User: A tyrosine on a loop of this Roseobacteraceae cupin meets aromatic side chains from a 90-residue minibinder. How do mutations in the binder affect this site?

Target: MTIIKAGTAKRDEAGQDDPLGPYRAELISDTGHLTQFGAFIEELPPGSHSSYAHWHRSEDEMMLVLSGEVVAIENGVETVLTPGDAACWKAGDAVAHTLHNRSDAPVRYIVIGTRAAKDTVTYPNHDRVLHFDRATRERTYTTLAGAPSSGPLKS

Starting binder: MEIEELPGRKRWKVNGITASVSYRFSAVNGYSTGYIWVFVKAEDENNPLLKKAKEIAKKIEERLNKEVSDKEEAKEAAKEELEEFKKELS

Folding the sequences together gives this model.
Amino acid sequence: MTIIKAGTAKRDEAGQDDPLGPYRAELISDTGHLTQFGAFIEELPPGSHSSYAHWHRSEDEMMLVLSGEVVAIENGVETVLTPGDAACWKAGDAVAHTLHNRSDAPVRYIVIGTRAAKDTVTYPNHDRVLHFDRATRERTYTTLAGAPSSGPLKS
Amino acid sequence: MEIEELPGRKRWKVNGITASVSYRFSAVNGYSTGYIWVFVKAEDENNPLLKKAKEIAKKIEERLNKEVSDKEEAKEAAKEELEEFKKELS
Repeated sequence: MTIIKAGTAKRDEAGQDDPLGPYRAELISDTGHLTQFGAFIEELPPGSHSSYAHWHRSEDEMMLVLSGEVVAIENGVETVLTPGDAACWKAGDAVAHTLHNRSDAPVRYIVIGTRAAKDTVTYPNHDRVLHFDRATRERTYTTLAGAPSSGPLKS
Repeated sequence: MEIEELPGRKRWKVNGITASVSYRFSAVNGYSTGYIWVFVKAEDENNPLLKKAKEIAKKIEERLNKEVSDKEEAKEAAKEELEEFKKELS
């Protein structure tokens, strides 16, 4: 496998009560049984965010806009991306990023991320660091200062 | 009272309190990024149970974000936590 026809991939979605707003995802790499990286198409309605702002110690991430437009927010610096534009976020670069649809139409983009054996994810606006081990699937959180904590809670 | 299944969340209502557990895990990084949120609201903001419901919800949210490792675990845990929420609020 193989060819995945448009609209036939496994799907994921979140509803309107989500603090990040609704979204839909088409899980391309999972449908194709790829394991070394994830690749999916995300669709954000107007007003939605892709994530809390974060950066990865050990995993590269990239995105590329397919249709519509989205604001990339990188350590608070805003850039409008339109079809064909891409962002690359290298593992270990402390550029906390998220995407926000401030337009009046849906945006679609492909997101690709690598899968390291271990990683940390830093959420500077929530004073949280996720520590993740892929082999054990253990997840633990600390503050930025390293004190034990729980996940980034909604404000 | 019946737990309602919705895209990316579970919800129920009792005694004028609506509670829901929303879960969102990204497959791109093998579930290394994910969020679980617990919401409560009341039809009447003066509902005497609202303060207790918010306290319970915060504890559940903290527990879920500490213990749940993936989306399938979140689905099962959400059901279990909402059943416990119902008991604590009844």

Expert: That residue is the target's Tyr52. All structures and binding changes here are computational predictions, not observations. Each trial is compared with the parent, the best design so far.

User: Does the binder bind better with serine 32 to leucine?

Expert: No, it is predicted to bind far worse. The binder's loop residue Ser32 rests against the target's Phe132. The variant has no reliable pose, so contacts cannot explain the drop.

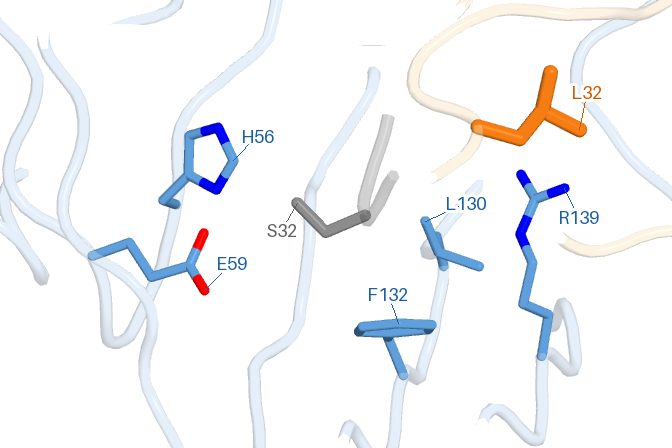
Serine 32 (gray) to leucine (orange), overlaid on the parent's pose, with target residues including Phe132 and Arg139 in blue. In every panel, a dashed line is a polar contact in that particular model; the discussion ignores those that don't recur across predictions.

User: Would you expect arginine 9 to glutamate, with tryptophan 37 to arginine, to loosen the hold?

Expert: Yes, the modelled hold loosens. In the parent, Arg9 forms a salt bridge with target Asp17, while Trp37 lies against target Pro19, Leu20, Tyr52 and Lys154. The variant cannot be placed confidently. Charge repulsion or lost aromatic packing could be responsible.

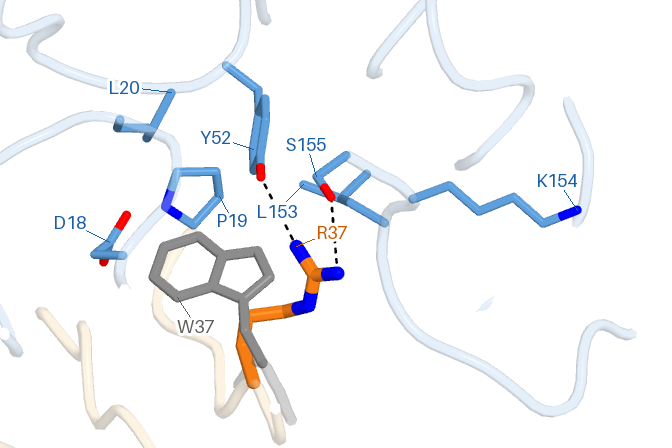
Tryptophan 37 to arginine, with target Pro19, Tyr52 and Lys154.

User: Is the variant with serine 20 to threonine and tyrosine 35 to asparagine stronger or weaker than the parent?

Expert: Stronger, by prediction, and it becomes the parent. Binder position 20 only grazes target Asp17 either way. On a binder strand, Tyr35 contacts target Leu20, Tyr52, Tyr123 and Pro152; the smaller Asn35 keeps Pro152 and hydrogen-bonds to the backbone of target Leu153. Binder Trp37 also gains Pro152 and that backbone, giving up Leu20 and its hydrogen bond to Tyr52. This rearrangement may help, though neither mutation is tested alone.

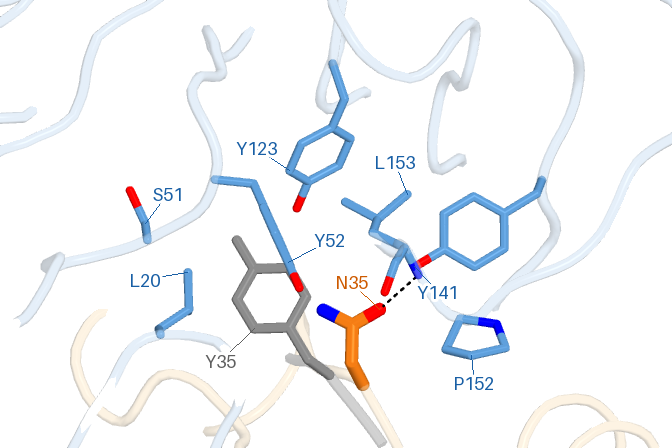
Tyrosine 35 to asparagine, with target Tyr52, Pro152 and Leu153.

User: If we change tryptophan 37 to arginine and serine 69 to aspartate, do we lose affinity?

Expert: Yes, predicted affinity falls sharply. The parent's Trp37 sits against target Pro19, Tyr52 and Pro152, and its Ser69 touches target Arg137. No dependable pose emerges. Arginine may fit those rings poorly, but the aspartate could also contribute.

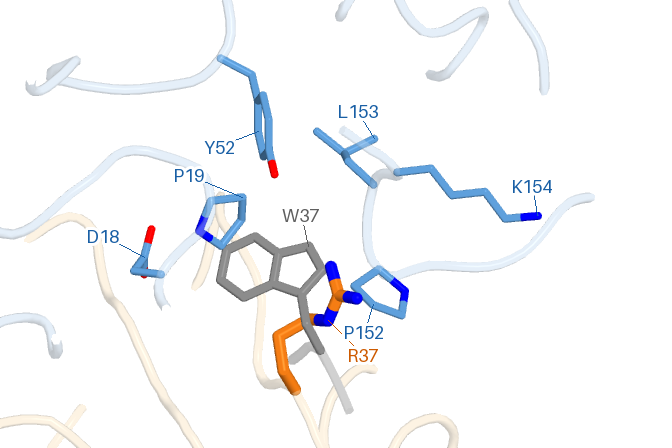
Tryptophan 37 to arginine, with target Pro19, Tyr52 and Pro152.

User: Assess whether serine 22 to valine damages binding.

Expert: It doesn't; computed binding improves, and the mutation is kept. Ser22, on a binder strand, hardly reaches target Asp17 and Asp18, whereas valine packs against both. Its branched side chain suits a strand and probably fills a small gap.

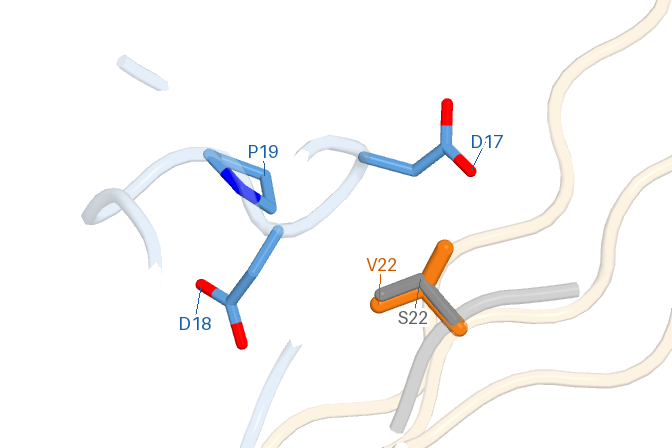
Serine 22 to valine, with target Asp17, Asp18 and Pro19.

User: What happens with threonine 20 to asparagine and isoleucine 36 to phenylalanine?

Expert: Binding is expected to deteriorate greatly. These strand positions still only brush target Asp17 and Pro152, respectively. Elsewhere, binder Arg11 loses its salt bridge to Asp17, and binder Thr33 and Asn35 lose some packing, suggesting an indirect effect.

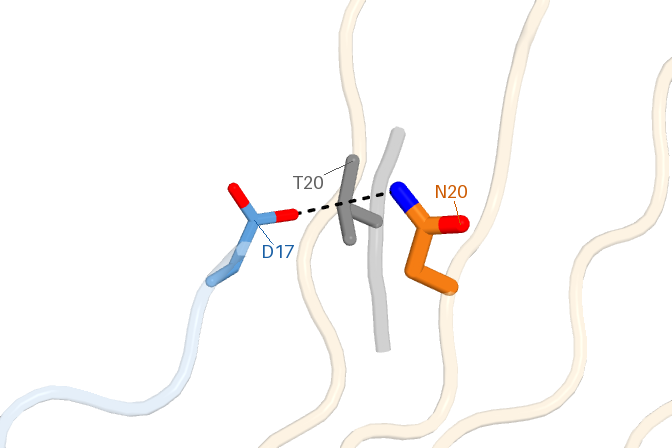
Threonine 20 to asparagine, beside target Asp17.

User: Does glycine 8 to lysine make it bind better?

Expert: No, far worse in the prediction. Gly8 scarcely meets target Glu13, while lysine lies along target Asp12 to Ala14 and pairs with Asp12's charge. However, binder Pro7 loses its backbone hydrogen bond to target Gly15. Glycine may permit a loop shape worth more than the added contacts.

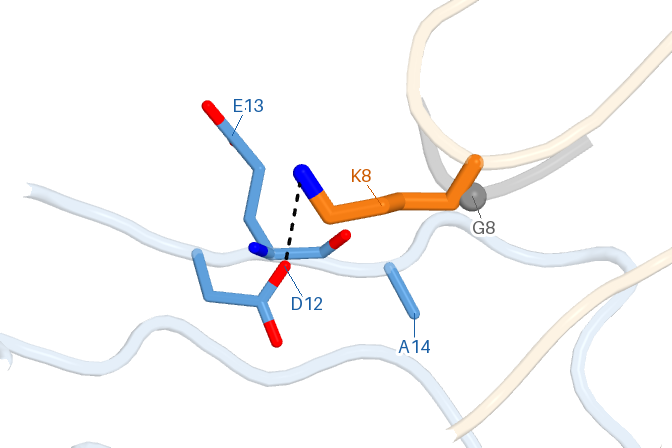
Glycine 8 to lysine, with target Asp12, Glu13 and Ala14.

User: Would you expect arginine 24 to tryptophan to loosen the hold?

Expert: Yes, the predicted hold loosens greatly. From its strand, binder Arg24 forms a salt bridge with target Asp18, rests on target Leu20 and Tyr23, and hydrogen-bonds to the target backbone at Gly21, His49 and Ser50. The variant's placement is uncertain, but a bulky, neutral ring is unlikely to reproduce that network.

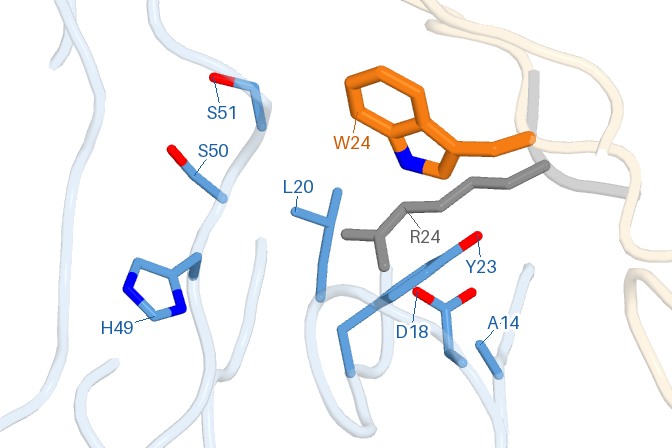
Arginine 24 to tryptophan, with target Asp18, Tyr23 and Ser50.

User: Do glutamate 61 to serine and asparagine 65 to glutamate give a stronger binder or a weaker one?

Expert: A much weaker one, as modelled. On the parent's helix, Glu61 forms a salt bridge with target Lys154, and Asn65 touches target Gly151 and Pro152. Disturbing these contacts may be costly, though the variant has no trustworthy pose to check.

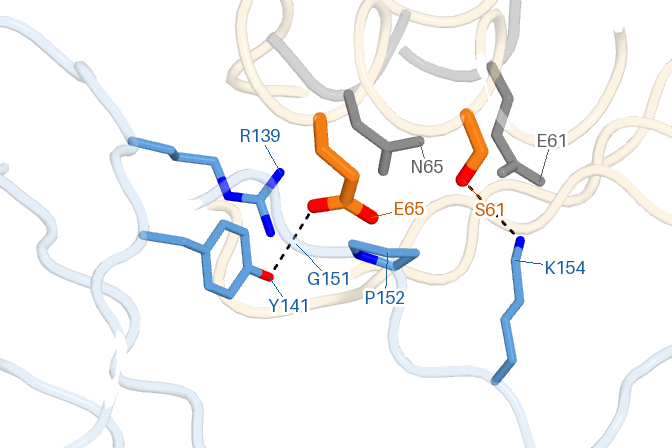
Glutamate 61 to serine and asparagine 65 to glutamate, with target Gly151, Pro152 and Lys154.

User: If we change glycine 30 to tyrosine, do we lose affinity?

Expert: No, predicted affinity is about the same, and the parent stays. The binder's Gly30 just skims target Arg115; tyrosine leans on it and on target Asp30. Extra contact from this loop position brings no clear gain.

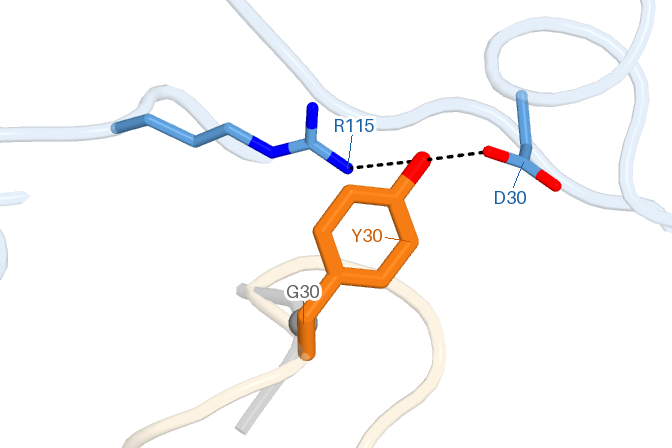
Glycine 30 to tyrosine, with target Asp30 and Arg115.

User: Assess whether alanine 27 to leucine, with glutamate 61 to alanine, damages binding.

Expert: It does; computed binding suffers. Binder Leu27 keeps alanine's contact with target Phe40 and reaches target Asp12 and Leu27, but loses the backbone hydrogen bond to target Arg115. Binder Ala61 cannot form the salt bridge to target Lys154. Either loss might outweigh the new packing.

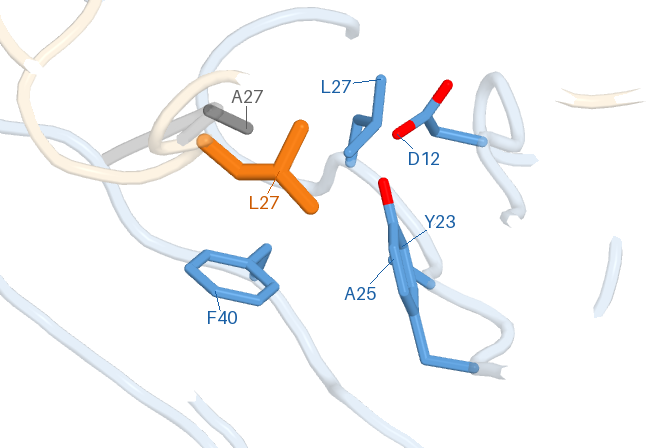
Alanine 27 to leucine, with target Asp12, Leu27 and Phe40.

User: What happens with alanine 27 to serine and valine 28 to serine?

Expert: Binding is expected to stay roughly level, so the parent remains. Both binder positions lose backbone hydrogen bonds to target Arg115, and position 28 keeps target Phe40 but leaves target Val111 and Gly113. The contacts don't explain this tolerance.

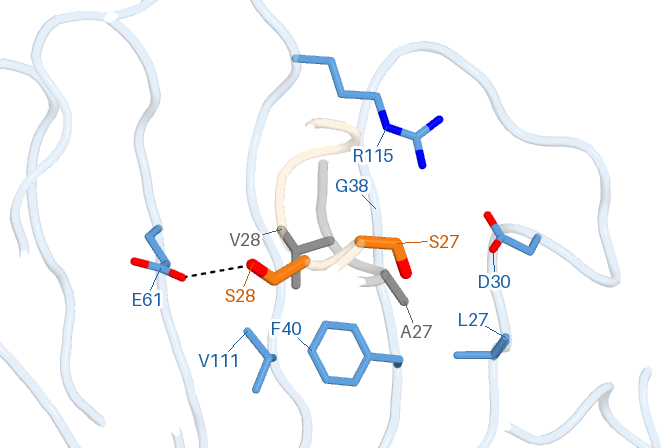
Alanine 27 and valine 28 to serine, with target Phe40, Val111 and Arg115.

User: Does it bind better with asparagine 35 to tyrosine and tryptophan 37 to arginine?

Expert: No, predicted binding is far worse. Binder Tyr35 trades target Pro152 and Leu153 for Asp18, Pro19, Leu20 and Tyr52. Binder Arg37 keeps the hydrogen bond to Leu153 but loses tryptophan's ring packing, and binder Glu61 loses its salt bridge. Each trial with Arg37 fares worse, which implicates it without isolating it.

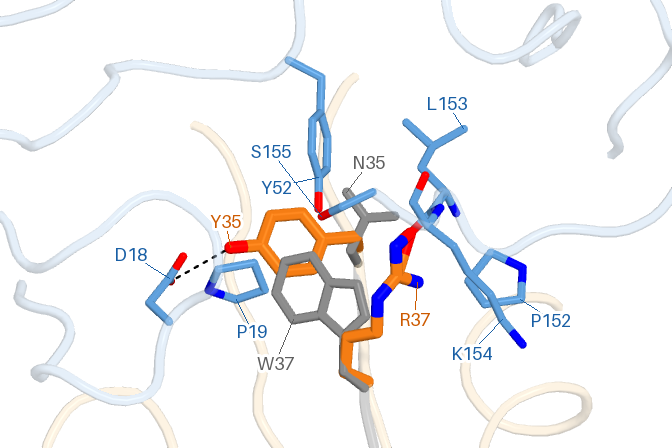
Asparagine 35 to tyrosine and tryptophan 37 to arginine, with target Pro19, Tyr52 and Leu153.

User: Would arginine 24 to lysine, with threonine 33 to valine, loosen the hold?

Expert: Yes, the modelled hold is much looser. Binder Lys24 still touches target Leu20 and Tyr23 but lacks arginine's salt bridge and hydrogen bonds. Binder Val33 keeps target Val121 and adds Leu130. The likelier cause is losing arginine's forked guanidinium group, which can reach several acceptors at once.

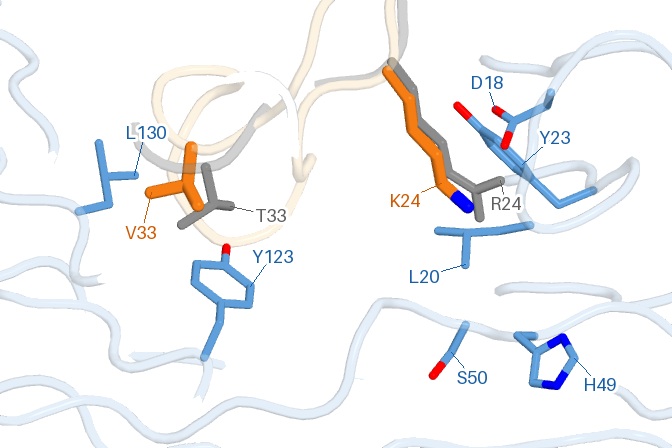
Arginine 24 to lysine and threonine 33 to valine, with target Asp18, Tyr23 and Leu130.

User: Is the variant with arginine 9 to serine and serine 32 to leucine stronger or weaker?

Expert: Stronger, by prediction, and both mutations carry forward. Binder Ser9 replaces the salt bridge to target Asp17 with a hydrogen bond. Binder Leu32 retains serine's contacts with target Phe132 and Arg139 and adds packing against Arg134. The same leucine fares far worse in the first trial, so its effect apparently depends on Ser9 or the mutations kept in between.

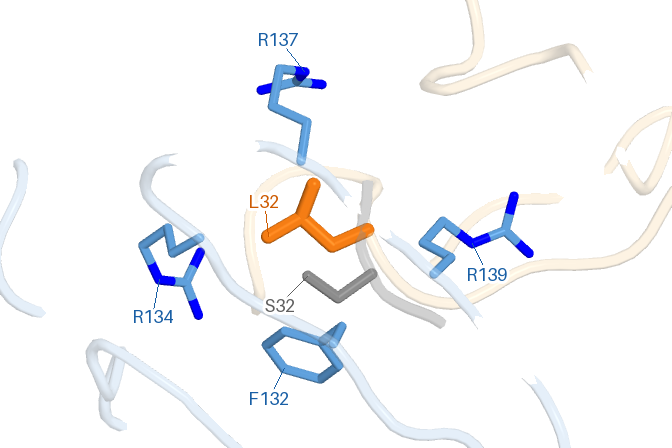
Serine 32 to leucine, with target Phe132, Arg134 and Arg139.

User: What happens with arginine 24 to valine and phenylalanine 25 to tyrosine?

Expert: Binding is predicted to deteriorate severely, with no reliable pose. The parent's Phe25 makes only glancing contact with the target, so losing the polar network of binder Arg24 is the more plausible cause.

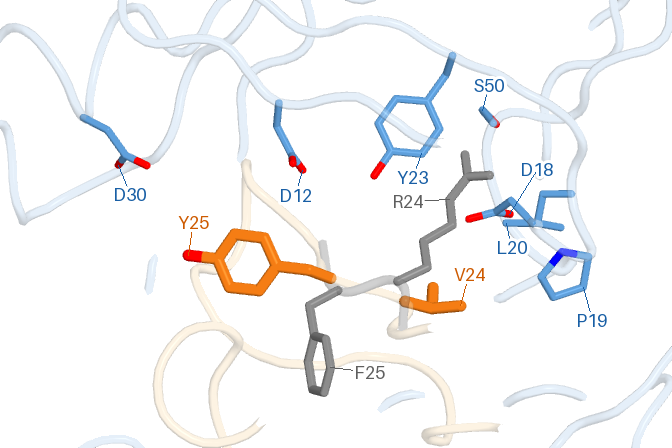
Arginine 24 to valine and phenylalanine 25 to tyrosine, with target Asp12, Asp18 and Tyr23.

User: Which design is best overall?

Expert: The one carrying Ser9, Thr20, Val22, Leu32 and Asn35. It is predicted to bind far better than the start, with a confidently modelled interface.

Final binder: MEIEELPGSKRWKVNGITATVVYRFSAVNGYLTGNIWVFVKAEDENNPLLKKAKEIAKKIEERLNKEVSDKEEAKEAAKEELEEFKKELS

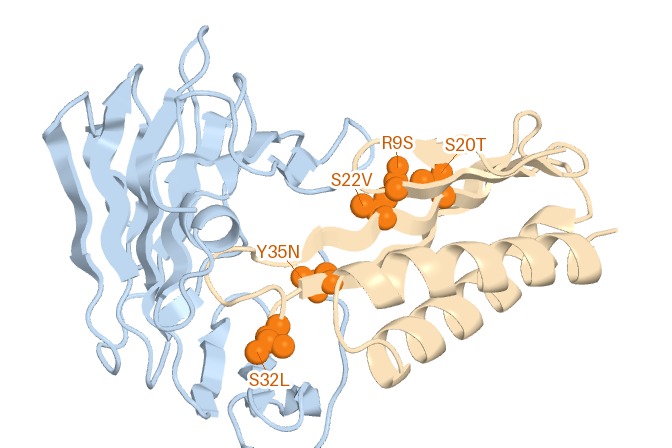
The final complex, target pale blue and binder pale orange, with side chains that differ from the start as orange spheres.

User: What does this target want from a binder?

Expert: The predictions favor arginine at binder position 24, engaging target Asp18 and nearby backbone, and tryptophan at 37, against target Pro19, Tyr52 and Pro152. Valine at 22 improves on serine beside target Asp17 and Asp18.

With less certainty, since the evidence comes from paired mutations, they favor asparagine at 35 by target Leu153, the binder's Glu61 and Asn65 along the target's tail, and serine at 9 together with leucine at 32 near target Phe132.

The binder's loop tolerates serines at 27 and 28, or tyrosine at 30, without gain. The predictions argue against replacing its Arg24, putting arginine at 37, or swapping its Gly8 for lysine, even though that adds contacts.